Residue replacements in a minibinder against a cyanobacterial kinase

The target was a 193-residue sequence, possibly a single domain, from the serine/threonine-protein kinase pkn1 of Cyanophyceae. Its site comprised several helices, the start of the chain and nearby loops. All structures and binding changes described here were computed, and none was measured.

Target: MGRYPVTQAQYQAIMGKNPANFPGDKRPVETVSWDEAVEFCTKLSQKTGKTYRLPSEAEWEYACRARTTTPFYFGETITTELVNYDGSFPYASAPKGERVGETTDVGKFPPNSFGLYDMHGNIWEWCQDTYKDNYEKVPTDGRAYESGNNNHYRLLRGGSWFNVARYCRSAVRNSRPRAYRYSHVGFRVVAVA

Starting binder, 88 residues in four helices: SAKEKLESLEKDLEELEAIIEKDPKSKKAKKKLEKLKKKHEKDSKYISPKDEEFQNFYGRKIAAIYLVNNGPNMMFFDLDEEFKKAFG

Backbone model:
Amino acid sequence: MGRYPVTQAQYQAIMGKNPANFPGDKRPVETVSWDEAVEFCTKLSQKTGKTYRLPSEAEWEYACRARTTTPFYFGETITTELVNYDGSFPYASAPKGERVGETTDVGKFPPNSFGLYDMHGNIWEWCQDTYKDNYEKVPTDGRAYESGNNNHYRLLRGGSWFNVARYCRSAVRNSRPRAYRYSHVGFRVVAVA
Amino acid sequence: SAKEKLESLEKDLEELEAIIEKDPKSKKAKKKLEKLKKKHEKDSKYISPKDEEFQNFYGRKIAAIYLVNNGPNMMFFDLDEEFKKAFG
């Protein structure tokens, strides 16, 4: 699991372009489709001789929680000092905070106990899995769930700068059409040994 | 379902944010955005506590199953360091 979302500098180096709506070399790349994120992983794998891919939902949630059982790896809630999210509607006992209204540089906020950054907020992160509105027949070995018949919607995890705290919880699942691009959606990669 | 309502509202907010990015001076679009965000928070308060509790429980179960089946095999890395190794 990469410690950060893929940055605009990294994306530019592999793909030859920067599609981001919020420019900055150390900001996460966003406004990328699921298909473009997969293409990035393919090109990175070819150039490095390692295998890179999108995380499965299981890999993403395991990494995010870092062995915690709370809604966030920070505990029962978050604040705008810990996560880039819309603090105008707090979760649980959190105070109101200001909305940044854009991405921030990767690693601005504290990591989880695995040393992973920005797993809550900043950008939604594409996962390999096909969207399914339940957990029936999801692989138990940590593989991505992929349906050949209904692969149009792909999973998003983590929430973004756009979302209120409730959507940034470790357990929240979202989905979008794989070809769509949003200014609050990017990705990170896993390396296969 | 409550999940479908939240996803639909979130899509509407995303589309409206994109409109504001094209025309940042549109007071009408900004006001509509704030109204939709308030509705989104209000609608998310109608998610059953059982549904949130079930999501969190099931997510913990998936993370535990991943650890049991894969052990400590997940590697954590800085992609900038991988770029230095590969592209020097």
């Amino acid at each position: 699991m990469g410690r950060y979302p893929v940055t605009q500098a990294q994306y530019q180096a592999i793909m030859g372009k920067n599609p981001a709506n919020f420019p900055g070399d150390k900001r996460p790349v966003e406004t990328v489709s699921w298909d473009e994120a997969v293409e990035f992983c393919t090109k990175l794998s070819q150039k490095t001789g390692k295998t890179y891919r999108l995380p499965s939902e299981a890999e993403w949630e395991y990494a995010c929680r870092a062995r915690t059982t709370t809604p966030f790896y920070f505990g029962e809630t978050i604040t705008t000092e810990l996560v880039n999210y819309d603090g105008s509607f707090p979760y649980a006992s959190a105070p109101k905070g200001e909305r940044v209204g854009e991405t921030t540089d990767v690693g601005k906020f504290p990591p989880n106990s695995f040393g992973l950054y920005d797993m809550h907020g900043n950008i939604w992160e594409w996962c390999q899995d096909t969207y399914k509105d339940n957990y029936e027949k999801v692989p138990t070995d940590g593989r991505a769930y992929e349906s050949g018949n209904n692969n149009h919607y792909r999973l998003l995890r983590g929430g973004s700068w756009f979302n209120v705290a409730r959507y940034c919880r470790s357990a929240v699942r979202n989905s979008r059409p794989r070809a769509y691009r949003y200014s609050h959606v990017g990705f990170r990669v896993v390396a296969v040994a | 379902s409550a999940k479908e309502k939240l996803e639909s509202l979130e899509k509407d907010l995303e589309e409206l944010e994109a409109i504001i990015e094209k025309d940042p001076k549109s007071k009408k679009a900004k006001k509509k955005l704030e109204k939709l965000k308030k509705k989104h928070e209000k609608d998310s308060k109608y998610i059953s506590p059982k549904d949130e509790e079930f999501q969190n429980f099931y997510g913990r179960k998936i993370a535990a199953i991943y650890l049991v089946n894969n052990g400590p095999n997940m590697m954590f890395f800085d992609l900038d360091e991988e770029f230095k190794k590969a592209f020097g």

Replacements always refer to the binder, and each round modified the best design so far and was compared with it.

Round 1 combined L6->I, E14->D, A63->V and F76->N. L6 had no steady contact, E14 paired with target R176, A63 touched target Y62, and F76 lay against target M1, F114 and L116. Predicted engagement improved greatly, and all four were carried forward. The pose shifted, D14 lost its partner, V63 added target E61, and N76 hydrogen-bonded to target R3 and the F114 backbone. These bonds may have anchored the binder's loop, although no replacement was isolated.

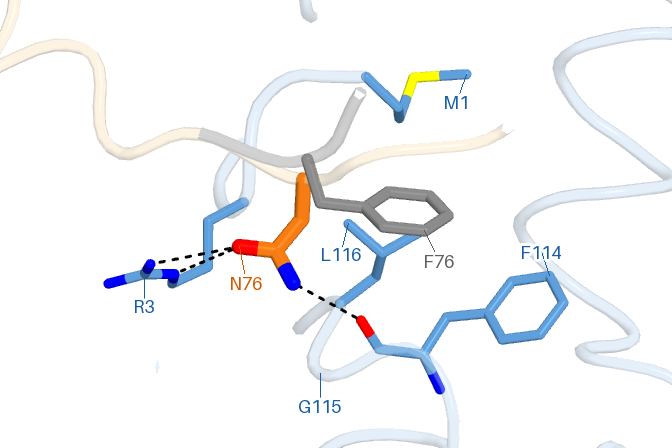
F76->N beside target R3, F114 and L116, with the old side chain gray, the new one orange and the target blue. The close-ups each come from a single predicted structure, whose polar contacts are dashed; only those that persist from model to model count as bonds in the text.

Round 2 introduced K37->R, N56->E, Y58->D and F83->Y. On the target, K37 touched T140, N56 bonded to R65 and T69, Y58 met Y135 and R173, and F83 met Q10, A13, I14 and L44. The set badly hurt predicted binding. No reliable pose emerged, leaving the cause unresolved.

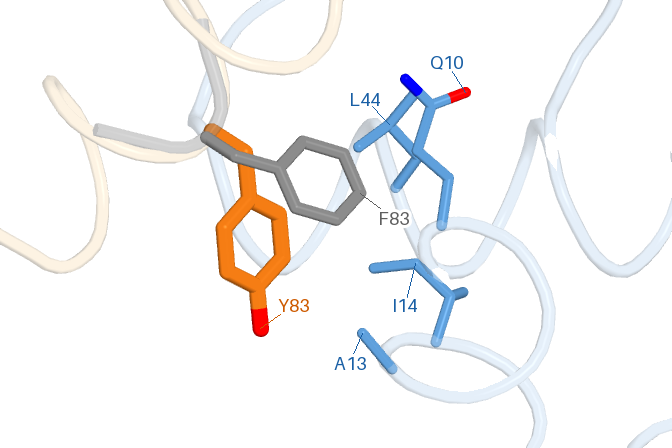
F83->Y with target Q10, A13, I14 and L44.

Round 3 made K61->F in helix 3, where the lysine had no steady partner. Modelled engagement strengthened, and F61 was kept. The ring rested on target V138, probably covering nonpolar surface better than a flexible, charged side chain could. Binder H40 and S44 also gained contact with target E136.

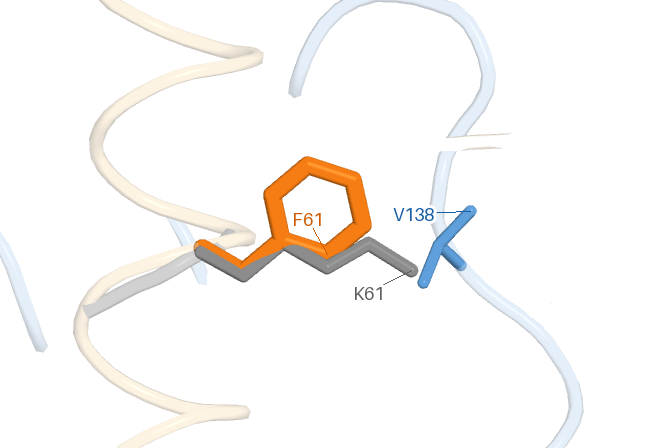
K61->F with target V138.

Round 4 tried K45->R at a loop residue that grazed target E136. Predicted binding stayed about the same, so K45 remained. Arginine lay closer against E136 but formed no salt bridge, apparently adding little.

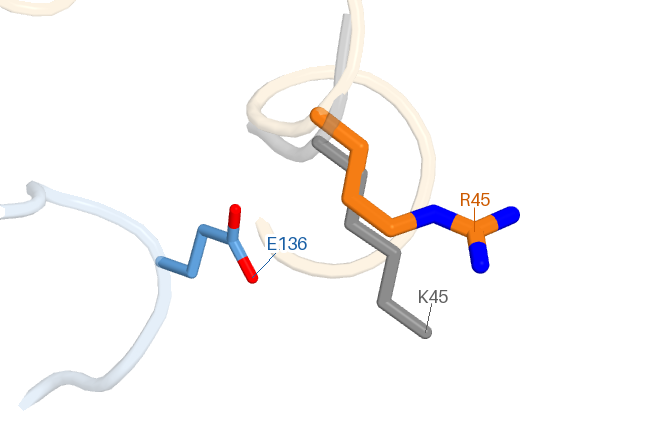
K45->R with target E136.

Round 5 combined P49->S, I62->M, P72->V and D80->S. On the target, P49 touched Y135, I62 met E57, A58 and P139, P72 brushed Y62 and R67, and D80 bonded to Q10. Computed engagement was comparable, and the set was not adopted. M62 retained isoleucine's partners and added target E61, while S80 lost the bond. Most contacts survived, which may explain the tolerance.

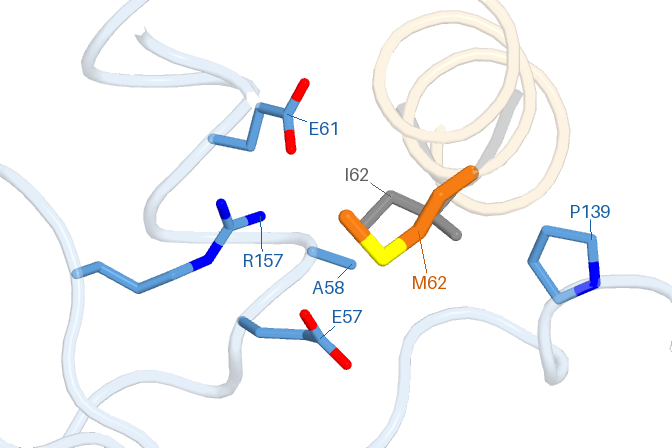
I62->M with target E57, A58, E61 and P139.

Round 6 introduced K3->E, A18->E, H40->M and F87->L. K3 and A18 lacked steady contacts, H40 bonded to the target's Y135 backbone, and F87 lay on target I14 and K47. Together they hurt predicted binding. M40 lost the hydrogen bond and L87 moved to target Q10 and A13, either of which could have been costly.

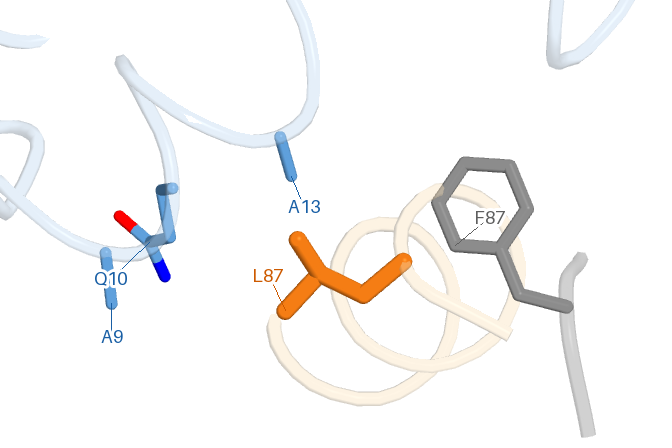
F87->L with target A9, Q10 and A13, the old binder laid onto the new pose.

Round 7 made F54->I, Q55->I, R60->W and I62->L in helix 3. F54 and Q55 touched target Y135, Q55 also bonded to target R169, R60 met target T69, and I62 sat by target A58. Modelled engagement fell sharply. W60 and L62 stayed in contact, but I54 and I55 left Y135 and the R169 bond vanished, plausibly loosening this end of the helix.

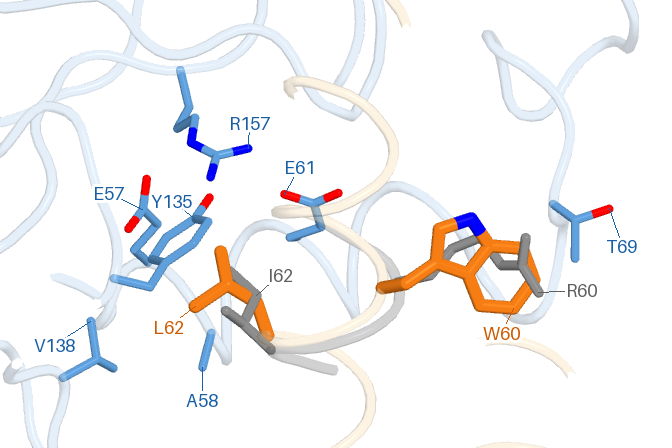
I62->L and R60->W with target E57, A58, E61, T69 and Y135.

Round 8 tried D80->M, replacing the helix 4 aspartate bonded to target Q10. Predicted binding was essentially unchanged, and D80 stayed. Methionine only skimmed Q10, suggesting, as serine had, that the bond was dispensable.

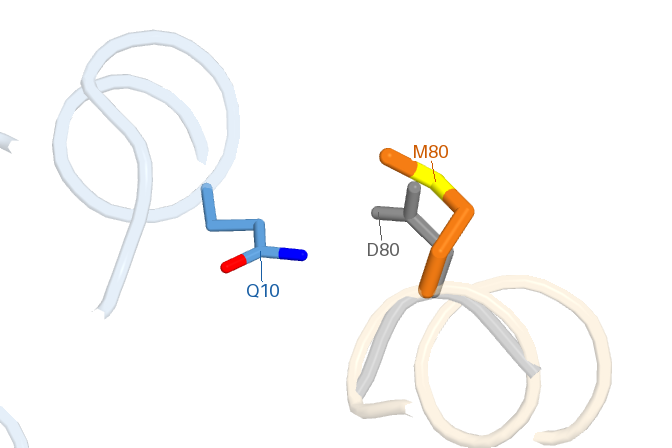
D80->M with target Q10.

Round 9 combined E52->R, I62->L, V63->L and F87->Q. On the target, E52 engaged Y91, R166 and R169, I62 and V63 lined the E57 to Y62 stretch, and F87 met I14 and K47. Computed engagement was greatly reduced. R52 lost the salt bridge to R166 and brought positive charge near R169, a likely penalty. Both leucines still touched the target, whereas Q87 did not.

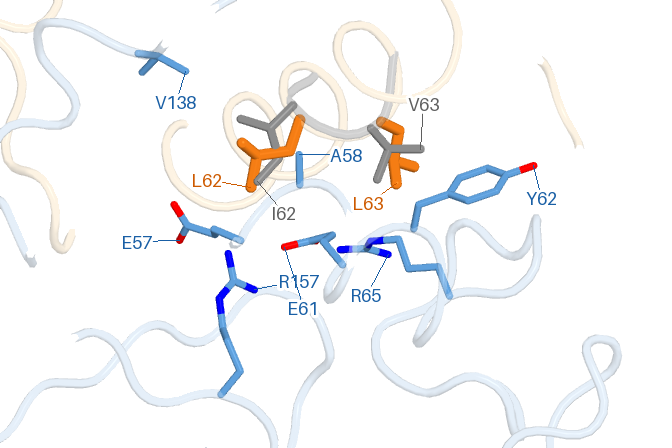
I62->L and V63->L with target E57, A58, E61, Y62 and R65.

Round 10 introduced E52->S, I62->R, L79->Y and F83->W. E52 paired with target R166, I62 sat by target A58, and L79 and F83 shared target Q10 and L44. The set severely hurt predicted binding. R62 formed salt bridges with target E57 and E61 but approached target R157 and R173, whose like charge may have offset them. S52 lost its pairing, and Y79 and W83 left Q10, perhaps through excess bulk.

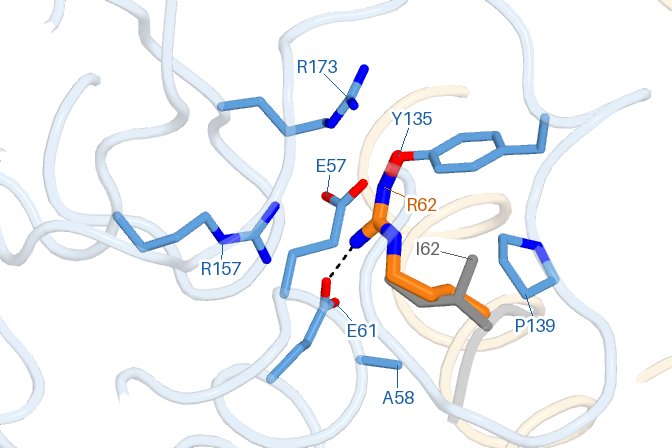
I62->R with target E57, E61, R157 and R173.

Round 11 made R60->E, V63->L, Y66->F and M75->E. R60 touched target T69, V63 and Y66 flanked target Y62, and the M75 backbone bonded to target M1. Modelled engagement dropped steeply. The binder could not be placed with confidence, so contacts offered no explanation.

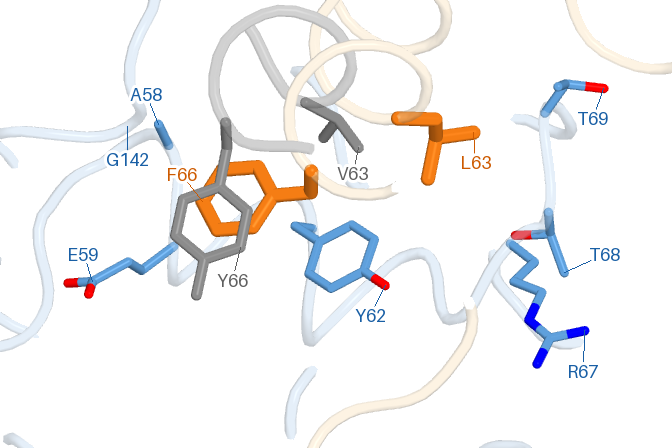
Y66->F and V63->L with target E59, Y62 and G142.

Round 12 tried E17->D, Y58->L, F77->L and L79->I. On the target, E17 grazed T69, Y58 spanned Y135, V138 and R173, F77 met M1, G2, Y52 and V189 to A191, and L79 met Q10, F40 and L44. Predicted binding weakened greatly. L58 kept only target Y135, L77 preserved its backbone bonds but covered less surface, and I79 moved to target V189. Poorer nonpolar packing was a likely cause.

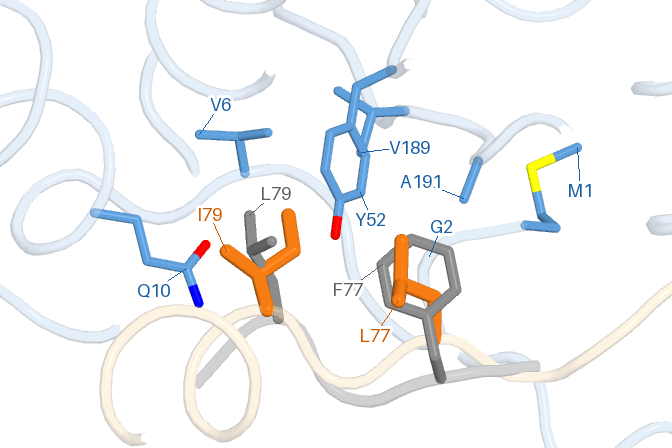
F77->L and L79->I with target M1, G2, Q10, Y52 and V189.

Round 13 made Q55->Y alone, where glutamine touched target Y135 and bonded to target R169. Computed engagement was much reduced. Tyrosine still met Y135 but lost the bond, and binder N56 lost its bond to target T69. As isoleucine had also lost the R169 bond, this position appeared to need a slender polar side chain.

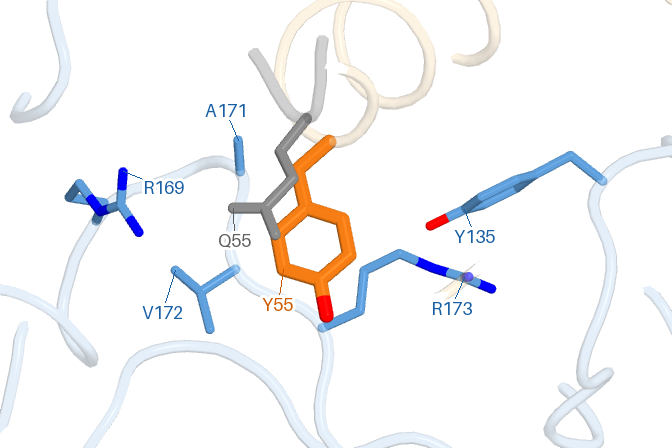
Q55->Y with target Y135, R169 and R173.

Round 14 combined Y58->S, V63->N, M74->E and F83->L. On the target, Y58 spanned Y135 to R173's side chain, V63 met E61 and Y62, M74 met M1, Y62, A63 and F114, and F83 lay by I14. These greatly hurt predicted binding. E74 lost all steady contact, S58 and L83 covered less, and N63 shifted toward target R65. Charge probably suited methionine's nonpolar niche poorly, though the losses could not be separated.

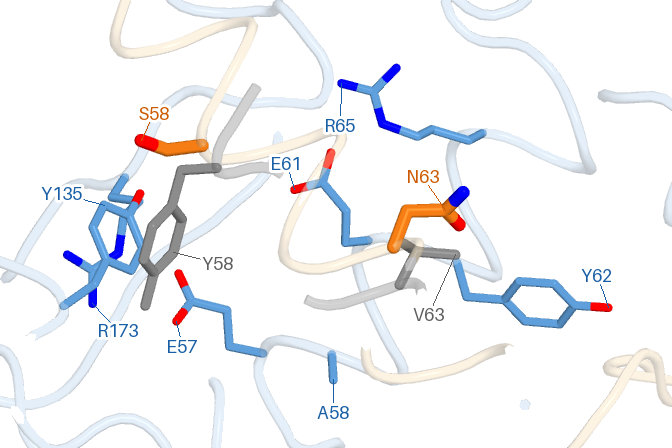
Y58->S and V63->N with target E61, Y62, R65, Y135 and R173.

Round 15 tried Y58->F, removing the hydroxyl from a residue bonded to the target's K137 backbone. Modelled engagement persisted at about the same level, and Y58 was retained. Phenylalanine lost that bond but kept target Y135, V138 and R173, suggesting that the ring mattered more than the hydroxyl.

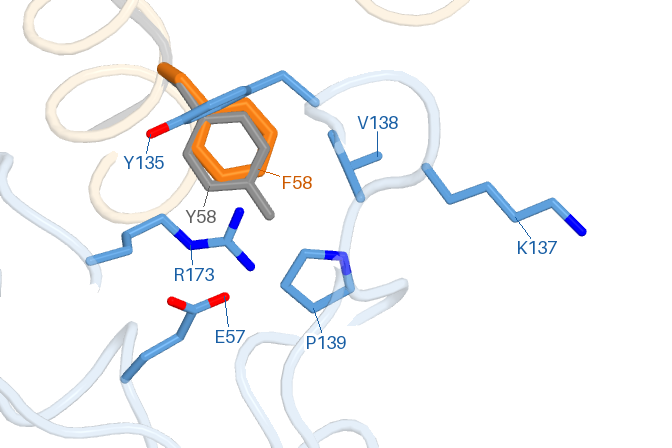
Y58->F with target Y135, K137, V138 and R173.

Round 16 introduced E52->D, G59->N, N76->Q and D78->K. On the target, E52 paired with R166, G59 brushed E61 and R65, and N76 and D78 both engaged R3. Predicted binding became far weaker, and no dependable pose was found. Charge reversal beside R3 or crowding at the former glycine could have contributed, but both remained conjecture.

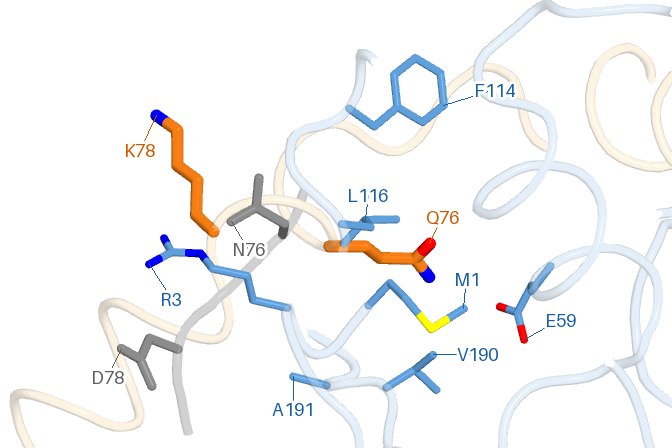
N76->Q and D78->K with target R3, F114 and L116, the variant laid onto the earlier design's pose.

Round 17 made F83->I, where the ring covered target Q10, A13, I14 and L44. Computed engagement was comparable, so F83 stayed. Isoleucine kept Q10 and I14, while binder F87 picked up A13, perhaps compensating. The similar contacts of L83 in round 14 therefore seemed unlikely to explain that decline.

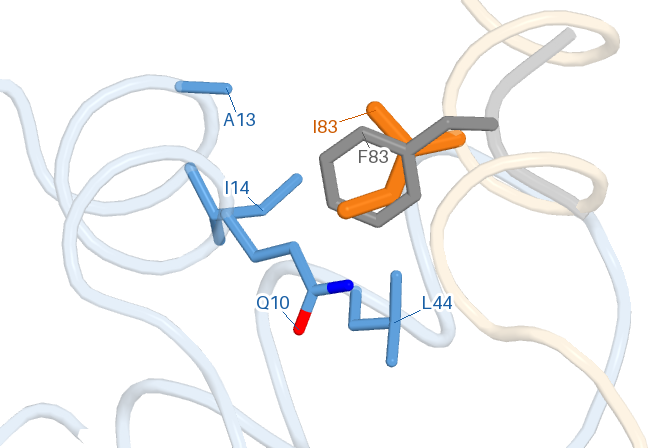
F83->I with target Q10, A13, I14 and L44.

Round 18 combined H40->F, L67->E, P72->A and F87->L. On the target, H40 engaged Y135 and E136, L67 touched Y62, P72 skimmed Y62 and R67, and F87 met I14 and K47. The set hurt predicted binding. E67 gained a salt bridge to target R67, but F40 lost the backbone bond and L87 again moved to target Q10 and A13. Round 6 shared these two changes in contact, implicating either or both.

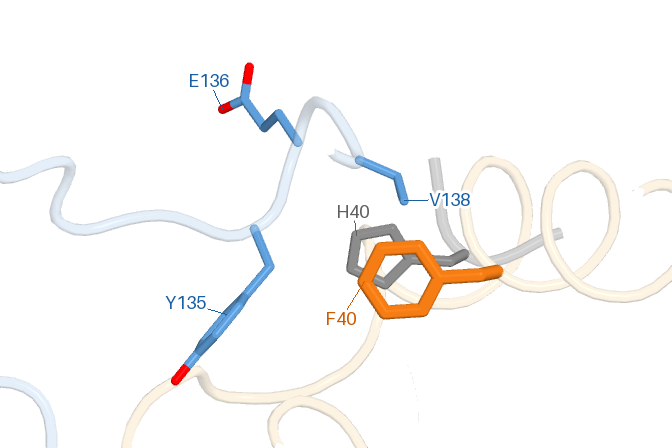
H40->F with target Y135, E136 and V138.

The best design overall came from round 3, carrying L6->I, E14->D, K61->F, A63->V and F76->N. It was predicted to bind far better than the start, with a confidently modelled interface.

Final binder: SAKEKIESLEKDLDELEAIIEKDPKSKKAKKKLEKLKKKHEKDSKYISPKDEEFQNFYGRFIVAIYLVNNGPNMMNFDLDEEFKKAFG

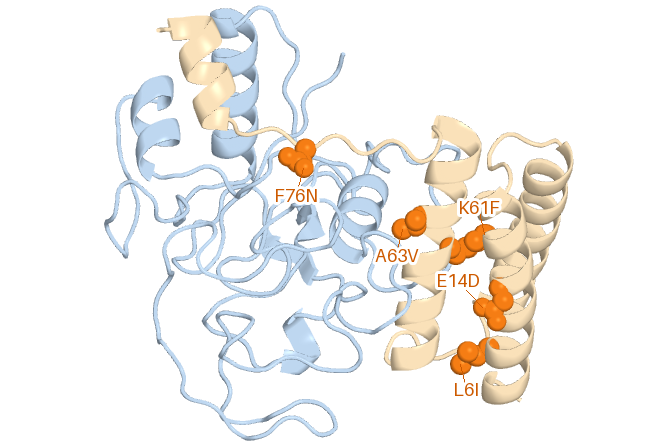
The final complex, with the target pale blue, the binder pale orange and side chains that differ from the start as orange spheres.

The predictions favored an interface carried by binder helix 3, the following loop and helix 4. Single replacements supported phenylalanine at binder position 61 against target V138 and glutamine at 55 beside target R169, with phenylalanine tolerated at 58, isoleucine at 83 and methionine at 80. Grouped replacements suggested, less firmly, an acid at 52 facing target R166, a ring at 58, isoleucine or methionine at 62, and nonpolar packing by binder V63, M74, F77, L79 and F87. They also favored the polar contacts of binder H40 with the target backbone and of binder N76 and D78 with target R3. Changes to avoid were tyrosine at 55 and, more tentatively, positive charge near the target's arginines, charge at nonpolar contacts, and smaller side chains at 58 or 77.